How can a small protein grip a surface where loops mix charged side chains with exposed backbone and greasy patches? Polar groups that give up water need new partners, while nonpolar ones need a close fit. That is the problem posed by this site on a nucleoside 2-deoxyribosyltransferase from Streptosporangiales.

Target sequence: MKMGTTERKLFVCYALEGEPLEELQERLELISMGAQDAGFKTYAHIRDAQGWRLNGTPVKEVLEAAFAEIRNADAVLLDLTSSSGRSRRVGLNIEAGYAKALGKPILALWREPDRPNKTTDLADHERSYEHMDQIRRLTGELLSEINVPSVTTV

Starting minibinder, 89 residues: NELKLISPEAKADGKEIDKSTIKAKLFGVSDYNDYVQLALEVNGKQRIYGAGESPDLEILEITDKTITVKLTTEEEGKTYVYVFEFEKQ

Computed backbone of the complex, before any changes:
Amino acid sequence: MKMGTTERKLFVCYALEGEPLEELQERLELISMGAQDAGFKTYAHIRDAQGWRLNGTPVKEVLEAAFAEIRNADAVLLDLTSSSGRSRRVGLNIEAGYAKALGKPILALWREPDRPNKTTDLADHERSYEHMDQIRRLTGELLSEINVPSVTTV
Amino acid sequence: NELKLISPEAKADGKEIDKSTIKAKLFGVSDYNDYVQLALEVNGKQRIYGAGESPDLEILEITDKTITVKLTTEEEGKTYVYVFEFEKQ
């Protein structure tokens, strides 16, 4: 039980198919550092459930695990970076839709100049970057803009 | 579970590339309900692909002894198209 902790949770959605794994790992590390700077611990399925390995887990079970993690998250970050315009984001889009339905704060991060249209439009706040070394700061900025969950006086 | 590369063919922006410059490794294949995933490394860069629905990877042929795939990547503004034949275990 984490009742004595003030640690907030950030669920990270990302494109996997066709994306260079080393670059994805570097981005997730920078996102995690920026989240930690803002008091959030990140969850990313490829890292935390799979240890960066391919496994035979059925897609339905992967999505159901992600849904459970999203339900427990205080916010969701969409890493919309892709190495090409051909990148597929089916799992990310499903997760984003689920998070939206739950009323979770949704943040988006994308690489200039390629802003993904509809998916980015789901986000409550967005930032774009040109260089990897901006990601840590921008993640922190995105998290500073959310009010999770404040329904009492304001 | 690395499968050995038998032969590569490759084009950059439609022009053939010297085969000797191409290294590819297939590390894993998982098959679930007609959805095939591949962990594929090309010239040191590893990626995961889903065949059948991926615009970047197409399985051209599976035989008793080989798997042949077509892969499209984009690097430094160029489009690379590969055809790889890998030996099955």

All structures and binding effects here are computed by a model, not measured at the bench. Each variant is built on the current lead, initially the starting design, and compared with it.

Q: Binder Glu53, in a loop, hydrogen-bonds through its backbone to target Arg88. What does E53W do?

A: It is predicted to be advantageous, and the variant becomes the current lead. The pose shifts: Trp53 lies against target Val59, Val90 and Ile94, and binder Phe27 meets target Leu54, while binder Tyr32 leaves target Pro58. The indole probably covers a nonpolar patch ill suited to a carboxylate.

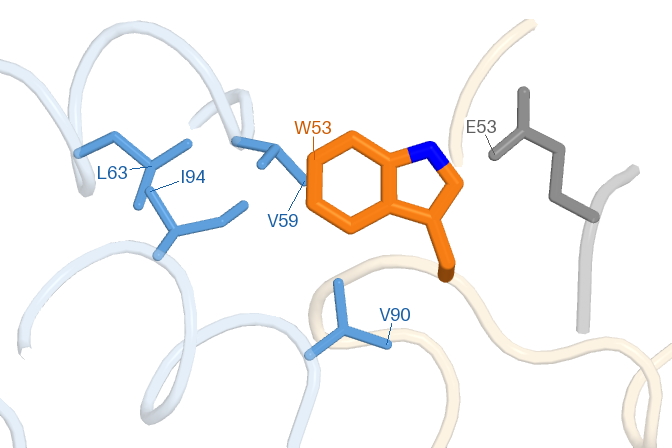
E53W near target Val59, Leu63, Val90 and Ile94, with the old binder overlaid on the new pose (old side chain gray, new orange, target residues blue). In every panel, a dashed line is a polar contact in that particular model; the text follows the consensus of the predictions, so the two can differ.

Q: Binder Gln37, on strand 3, touches target Leu54 and hydrogen-bonds to the backbone of target Gly56. How does Q37T fare?

A: The variant is a poorer predicted binder and is dropped. Thr37 only grazes target Asn55, and is probably too short to reach the backbone as glutamine does.

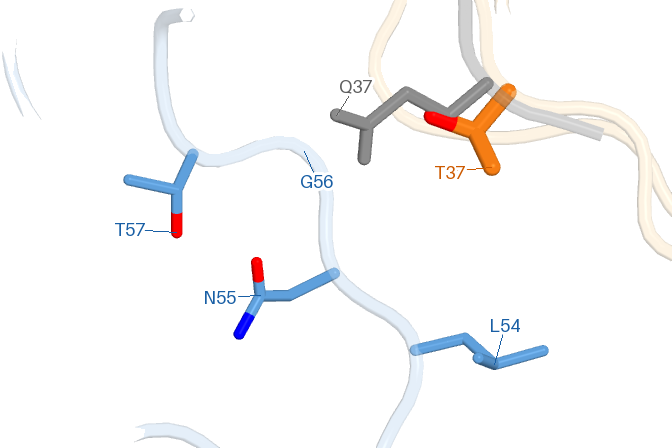
Q37T beside target Leu54, Asn55, Gly56 and Thr57.

Q: Binder Gly28, on strand 2, brushes target Gly56, and binder loop residue Ala51 hydrogen-bonds through its backbone to target Glu17. What follows from G28D and A51V together?

A: The pair is computed to be favorable, and both are carried forward. Val51 keeps the bond and nestles against target Leu16 and Glu17. Asp28 finds no lasting partner, though its neighbors Phe27 and Val29 gain contact with target Gly56. Added nonpolar packing may help, but neither substitution can be credited alone.

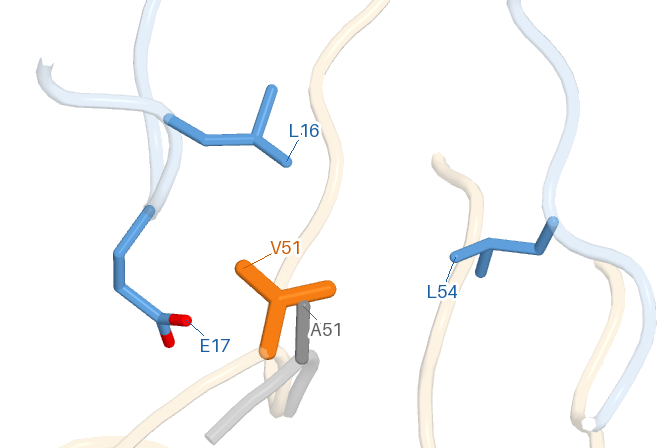
A51V beside target Leu16, Glu17 and Leu54.

Q: Binder Asp56, in a loop, lightly touches target Arg88. What is expected of D56P?

A: It is predicted to destabilize the complex and is discarded. Pro56 contacts target Glu17, but binder Gly50 and Val51 lose their backbone hydrogen bonds to that residue. Proline's rigid ring may distort the loop.

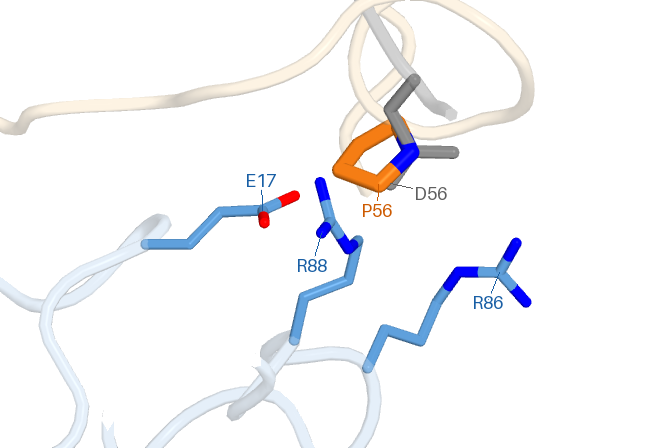
D56P with target Glu17, Arg86 and Arg88.

Q: Binder Ile48, on strand 4, pairs its backbone with target Gly18 and touches target Leu21 and Leu54. What about I48F?

A: This variant is more likely to bind, by the model, and becomes the current lead. Phe48 retains those interactions and also reaches target Leu16, Ile46, Trp52 and Arg53. The ring appears to fill a largely hydrophobic pocket more fully than isoleucine.

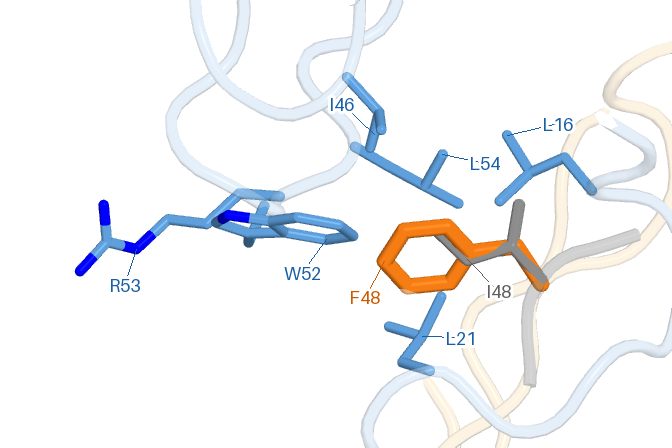
I48F among target Leu16, Leu21, Ile46, Trp52, Arg53 and Leu54.

Q: Binder Gln46, also on strand 4, rests against target Leu21, and their backbones hydrogen-bond. How does Q46E compare?

A: It is predicted to be tolerated, without gain, so Gln46 stays. Glu46 loses the packing but keeps the hydrogen bond, suggesting that the backbone matters more here than the side chain.

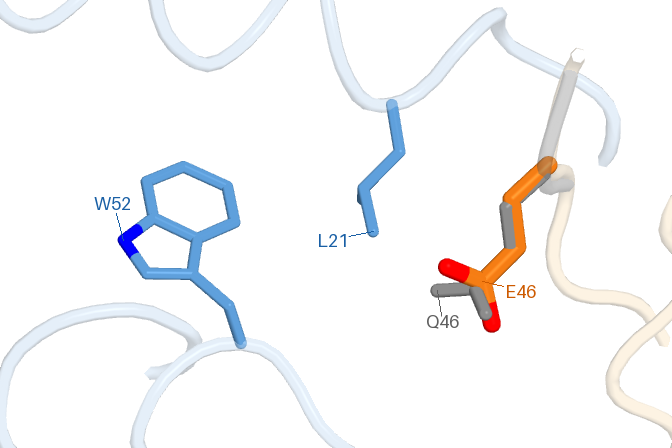
Q46E near target Leu21 and Trp52.

Q: Binder Val51 contacts target Leu16 and Glu17, with a backbone bond to the latter. What does V51L do?

A: Predicted binding is about unchanged, and valine remains. Leu51 still touches target Leu16 and bonds to Glu17, although binder Gly52 loses its own bond to that glutamate. Leucine seems an adequate alternative for the nonpolar contact.

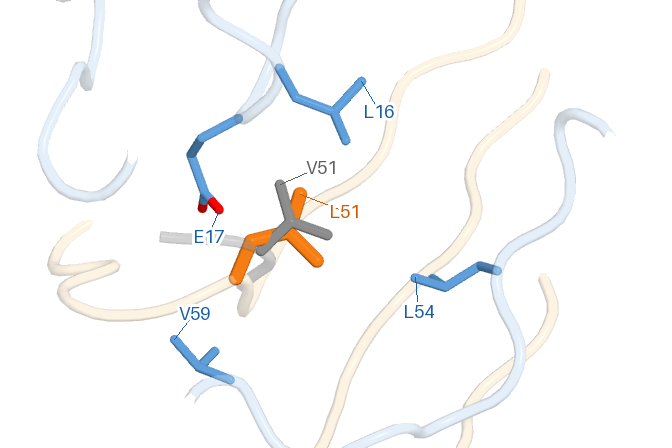
V51L with target Leu16, Glu17, Leu54 and Val59.

Q: The backbone of binder loop residue Gly50 hydrogen-bonds to target Glu17. What happens with G50D?

A: It is predicted to be severely damaging and is rejected. Asp50 keeps the bond but brings negative charge close to target Glu17, and binder Val51 loses its hold on target Leu16 and Glu17. Repulsion probably contributes, though simply adding a side chain may also disturb the loop.

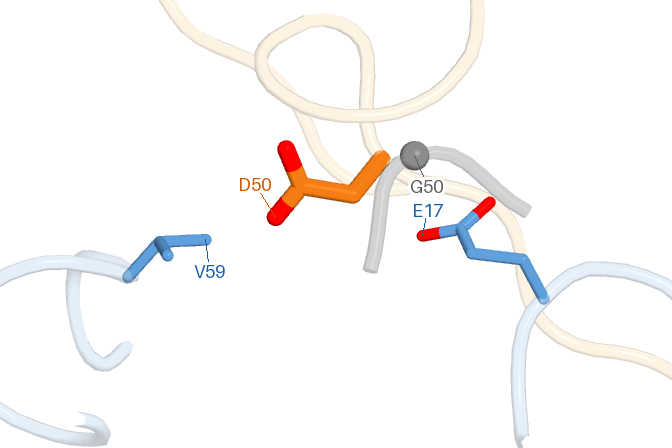
G50D near target Glu17 and Val59.

Q: Binder Pro55, in the same loop, leans on target Arg88. How does P55T fare?

A: It is predicted to stabilize the complex and joins the current lead. Thr55 hydrogen-bonds to target Glu17. Elsewhere, binder Tyr35 meets target Pro58 and bonds to the backbone of target Val59. Unlike proline, threonine can donate hydrogen bonds, which plausibly suits the nearby carboxylate.

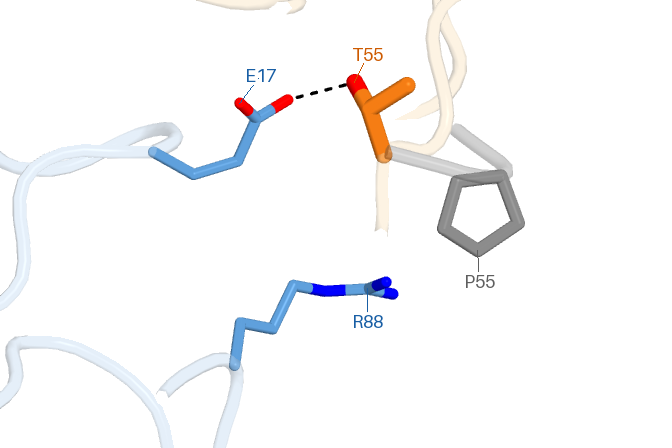
P55T with target Glu17 and Arg88, the old binder overlaid on the new pose.

Q: Binder Gly50 still offers its backbone to target Glu17. What is the effect of G50A?

A: The variant is far less likely to bind, by the model, so glycine stays. Ala50 scarcely contacts target Glu17, and binder Tyr35 loses target Pro58 and Val59. Since alanine is neutral, charge cannot explain both results at this position. The loop probably needs glycine's small size or backbone freedom.

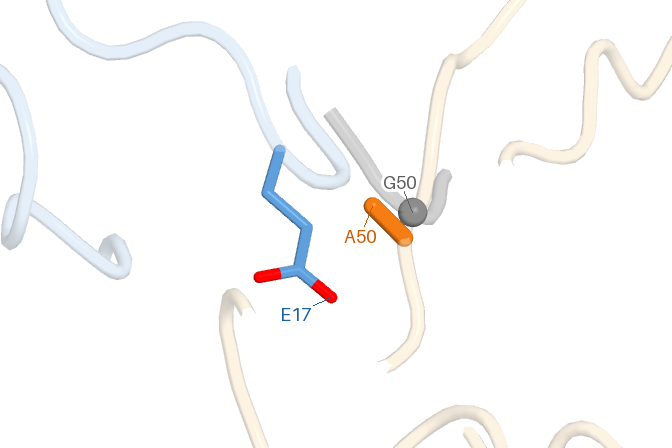
G50A beside target Glu17.

Q: Binder Asp56 now forms a salt bridge with target Arg88. What does D56F do?

A: It is computed to be unfavorable and is not kept. Phe56 lies against target Glu17 and Arg88, but the salt bridge disappears, as does binder Tyr35's grip on target Pro58 and Val59. Both replacements tried here remove the charge, suggesting that a carboxylate suits this spot.

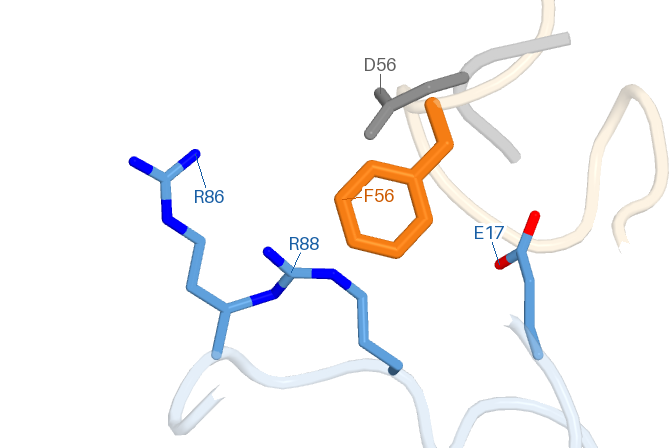
D56F with target Glu17, Arg86 and Arg88.

Q: Binder Leu38, on strand 3, makes only glancing contact with target Leu54. What follows from L38A?

A: The variant is a much poorer predicted binder and is set aside. The model cannot place it reliably on the target. Interface contacts do not explain this; leucine may support the binder's own fold.

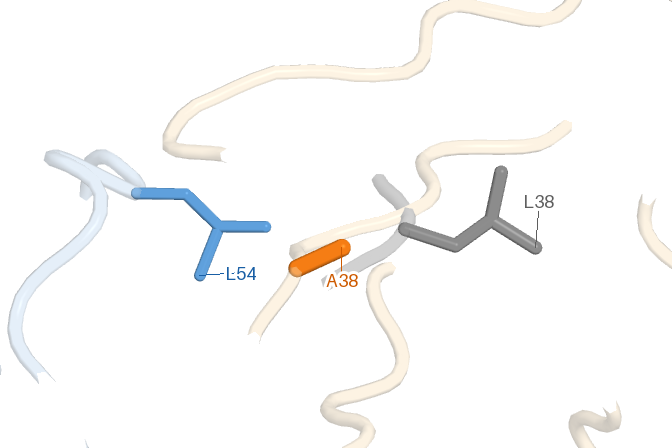
L38A near target Leu54, with the variant overlaid on the earlier pose.

Q: Binder Val29, in a loop, sits against target Gly56 and Pro58. How does V29S compare?

A: It is predicted to be tolerated but no better, and the current lead stands. Ser29 only skims those residues, while binder Tyr32 picks up target Pro58 and binder Gln37 bonds to the backbone of target Gly56, perhaps compensating.

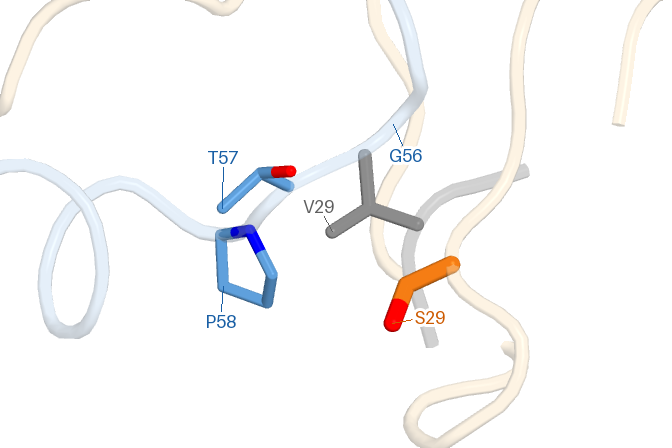
V29S beside target Gly56, Thr57 and Pro58.

Q: Binder Leu38 grazes target Leu54, and binder loop residue Ser54 brushes target Glu17, Arg88 and Val90. What about L38A with S54T?

A: The pair is computed to be strongly unfavorable, and neither is kept. No dependable binding arrangement emerges. L38A does the same alone, so the effect of S54T remains unknown.

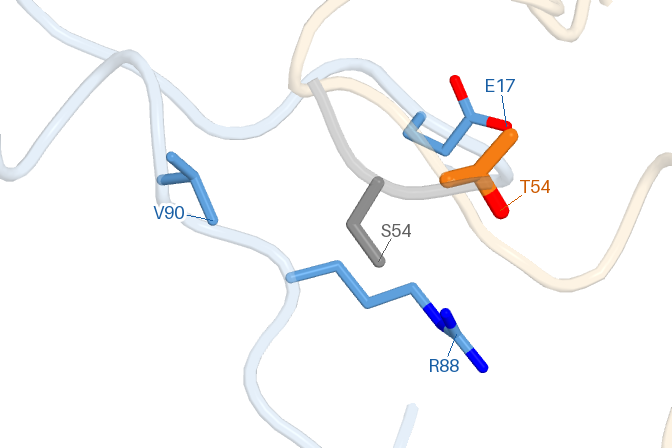
S54T near target Glu17, Arg88 and Val90, with the variant overlaid on the earlier pose.

Q: Binder Val51 touches target Leu16 and Glu17 and hydrogen-bonds to the latter. What does V51I do?

A: The variant is less likely to bind, by the model, and valine is retained. Ile51 makes the same contacts, so these do not explain the result. Binder Trp53 does lose target Lys60, hinting that isoleucine's shape nudges the loop differently from leucine's.

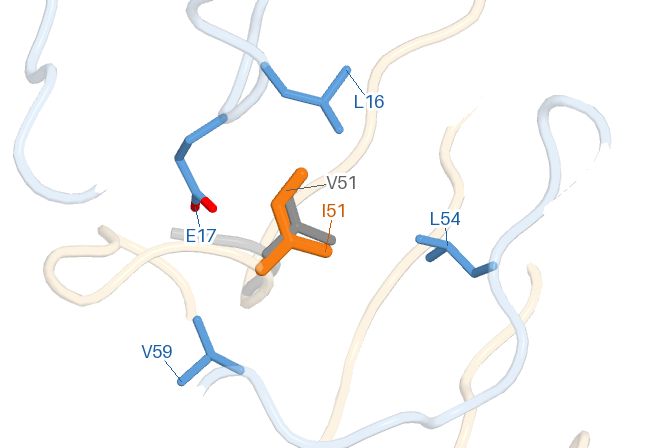
V51I with target Leu16, Glu17, Leu54 and Val59.

Q: Binder Leu38 has just marginal contact with target Leu54. What happens with L38Q?

A: It is predicted to be highly damaging and is rejected, with no trustworthy placement on the target. Small alanine and polar glutamine fare alike, suggesting that the binder needs hydrophobic bulk here to hold its shape.

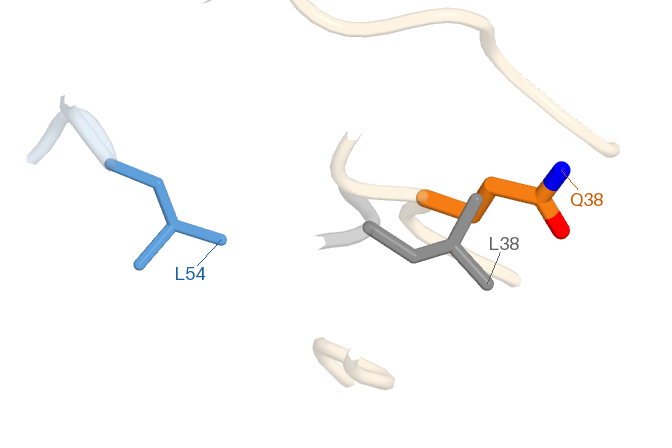
L38Q near target Leu54, with the variant overlaid on the earlier pose.

The best design overall carries G28D, I48F, A51V, E53W and P55T. It is a far better predicted binder than the start, and its interface is modelled with confidence.

Final sequence: NELKLISPEAKADGKEIDKSTIKAKLFDVSDYNDYVQLALEVNGKQRFYGVGWSTDLEILEITDKTITVKLTTEEEGKTYVYVFEFEKQ

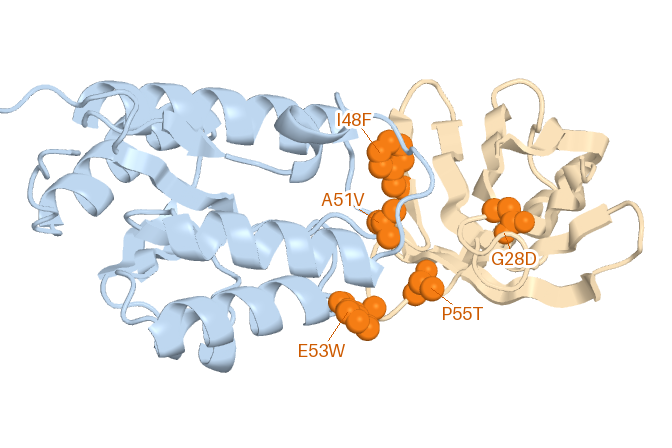
The final complex, with the target pale blue, the binder pale orange and the substituted side chains as orange spheres.

The predictions favor a binder whose strand 4 pairs backbones with target Leu21 and Gly18 through positions 46 and 48, supported by aromatic anchors. Binder Phe48 fills the pocket around target Leu16, Leu21, Ile46 and Leu54, while binder Trp53 covers target Val59, Leu63, Val90 and Ile94.

They also favor a loop that surrounds target Glu17 with hydrogen bonds, from the binder's backbone at 50 to 52 and from Thr55, with glycine at 50 and valine or leucine at 51. Binder Asp56 supplies a charge partner for target Arg88, and binder Gln37 the polar reach to the target's backbone. In the binder, the predictions argue against a side chain at 50, isoleucine at 51, proline or phenylalanine at 56, shortening Gln37, and making Leu38 small or polar, even though it hardly meets the target.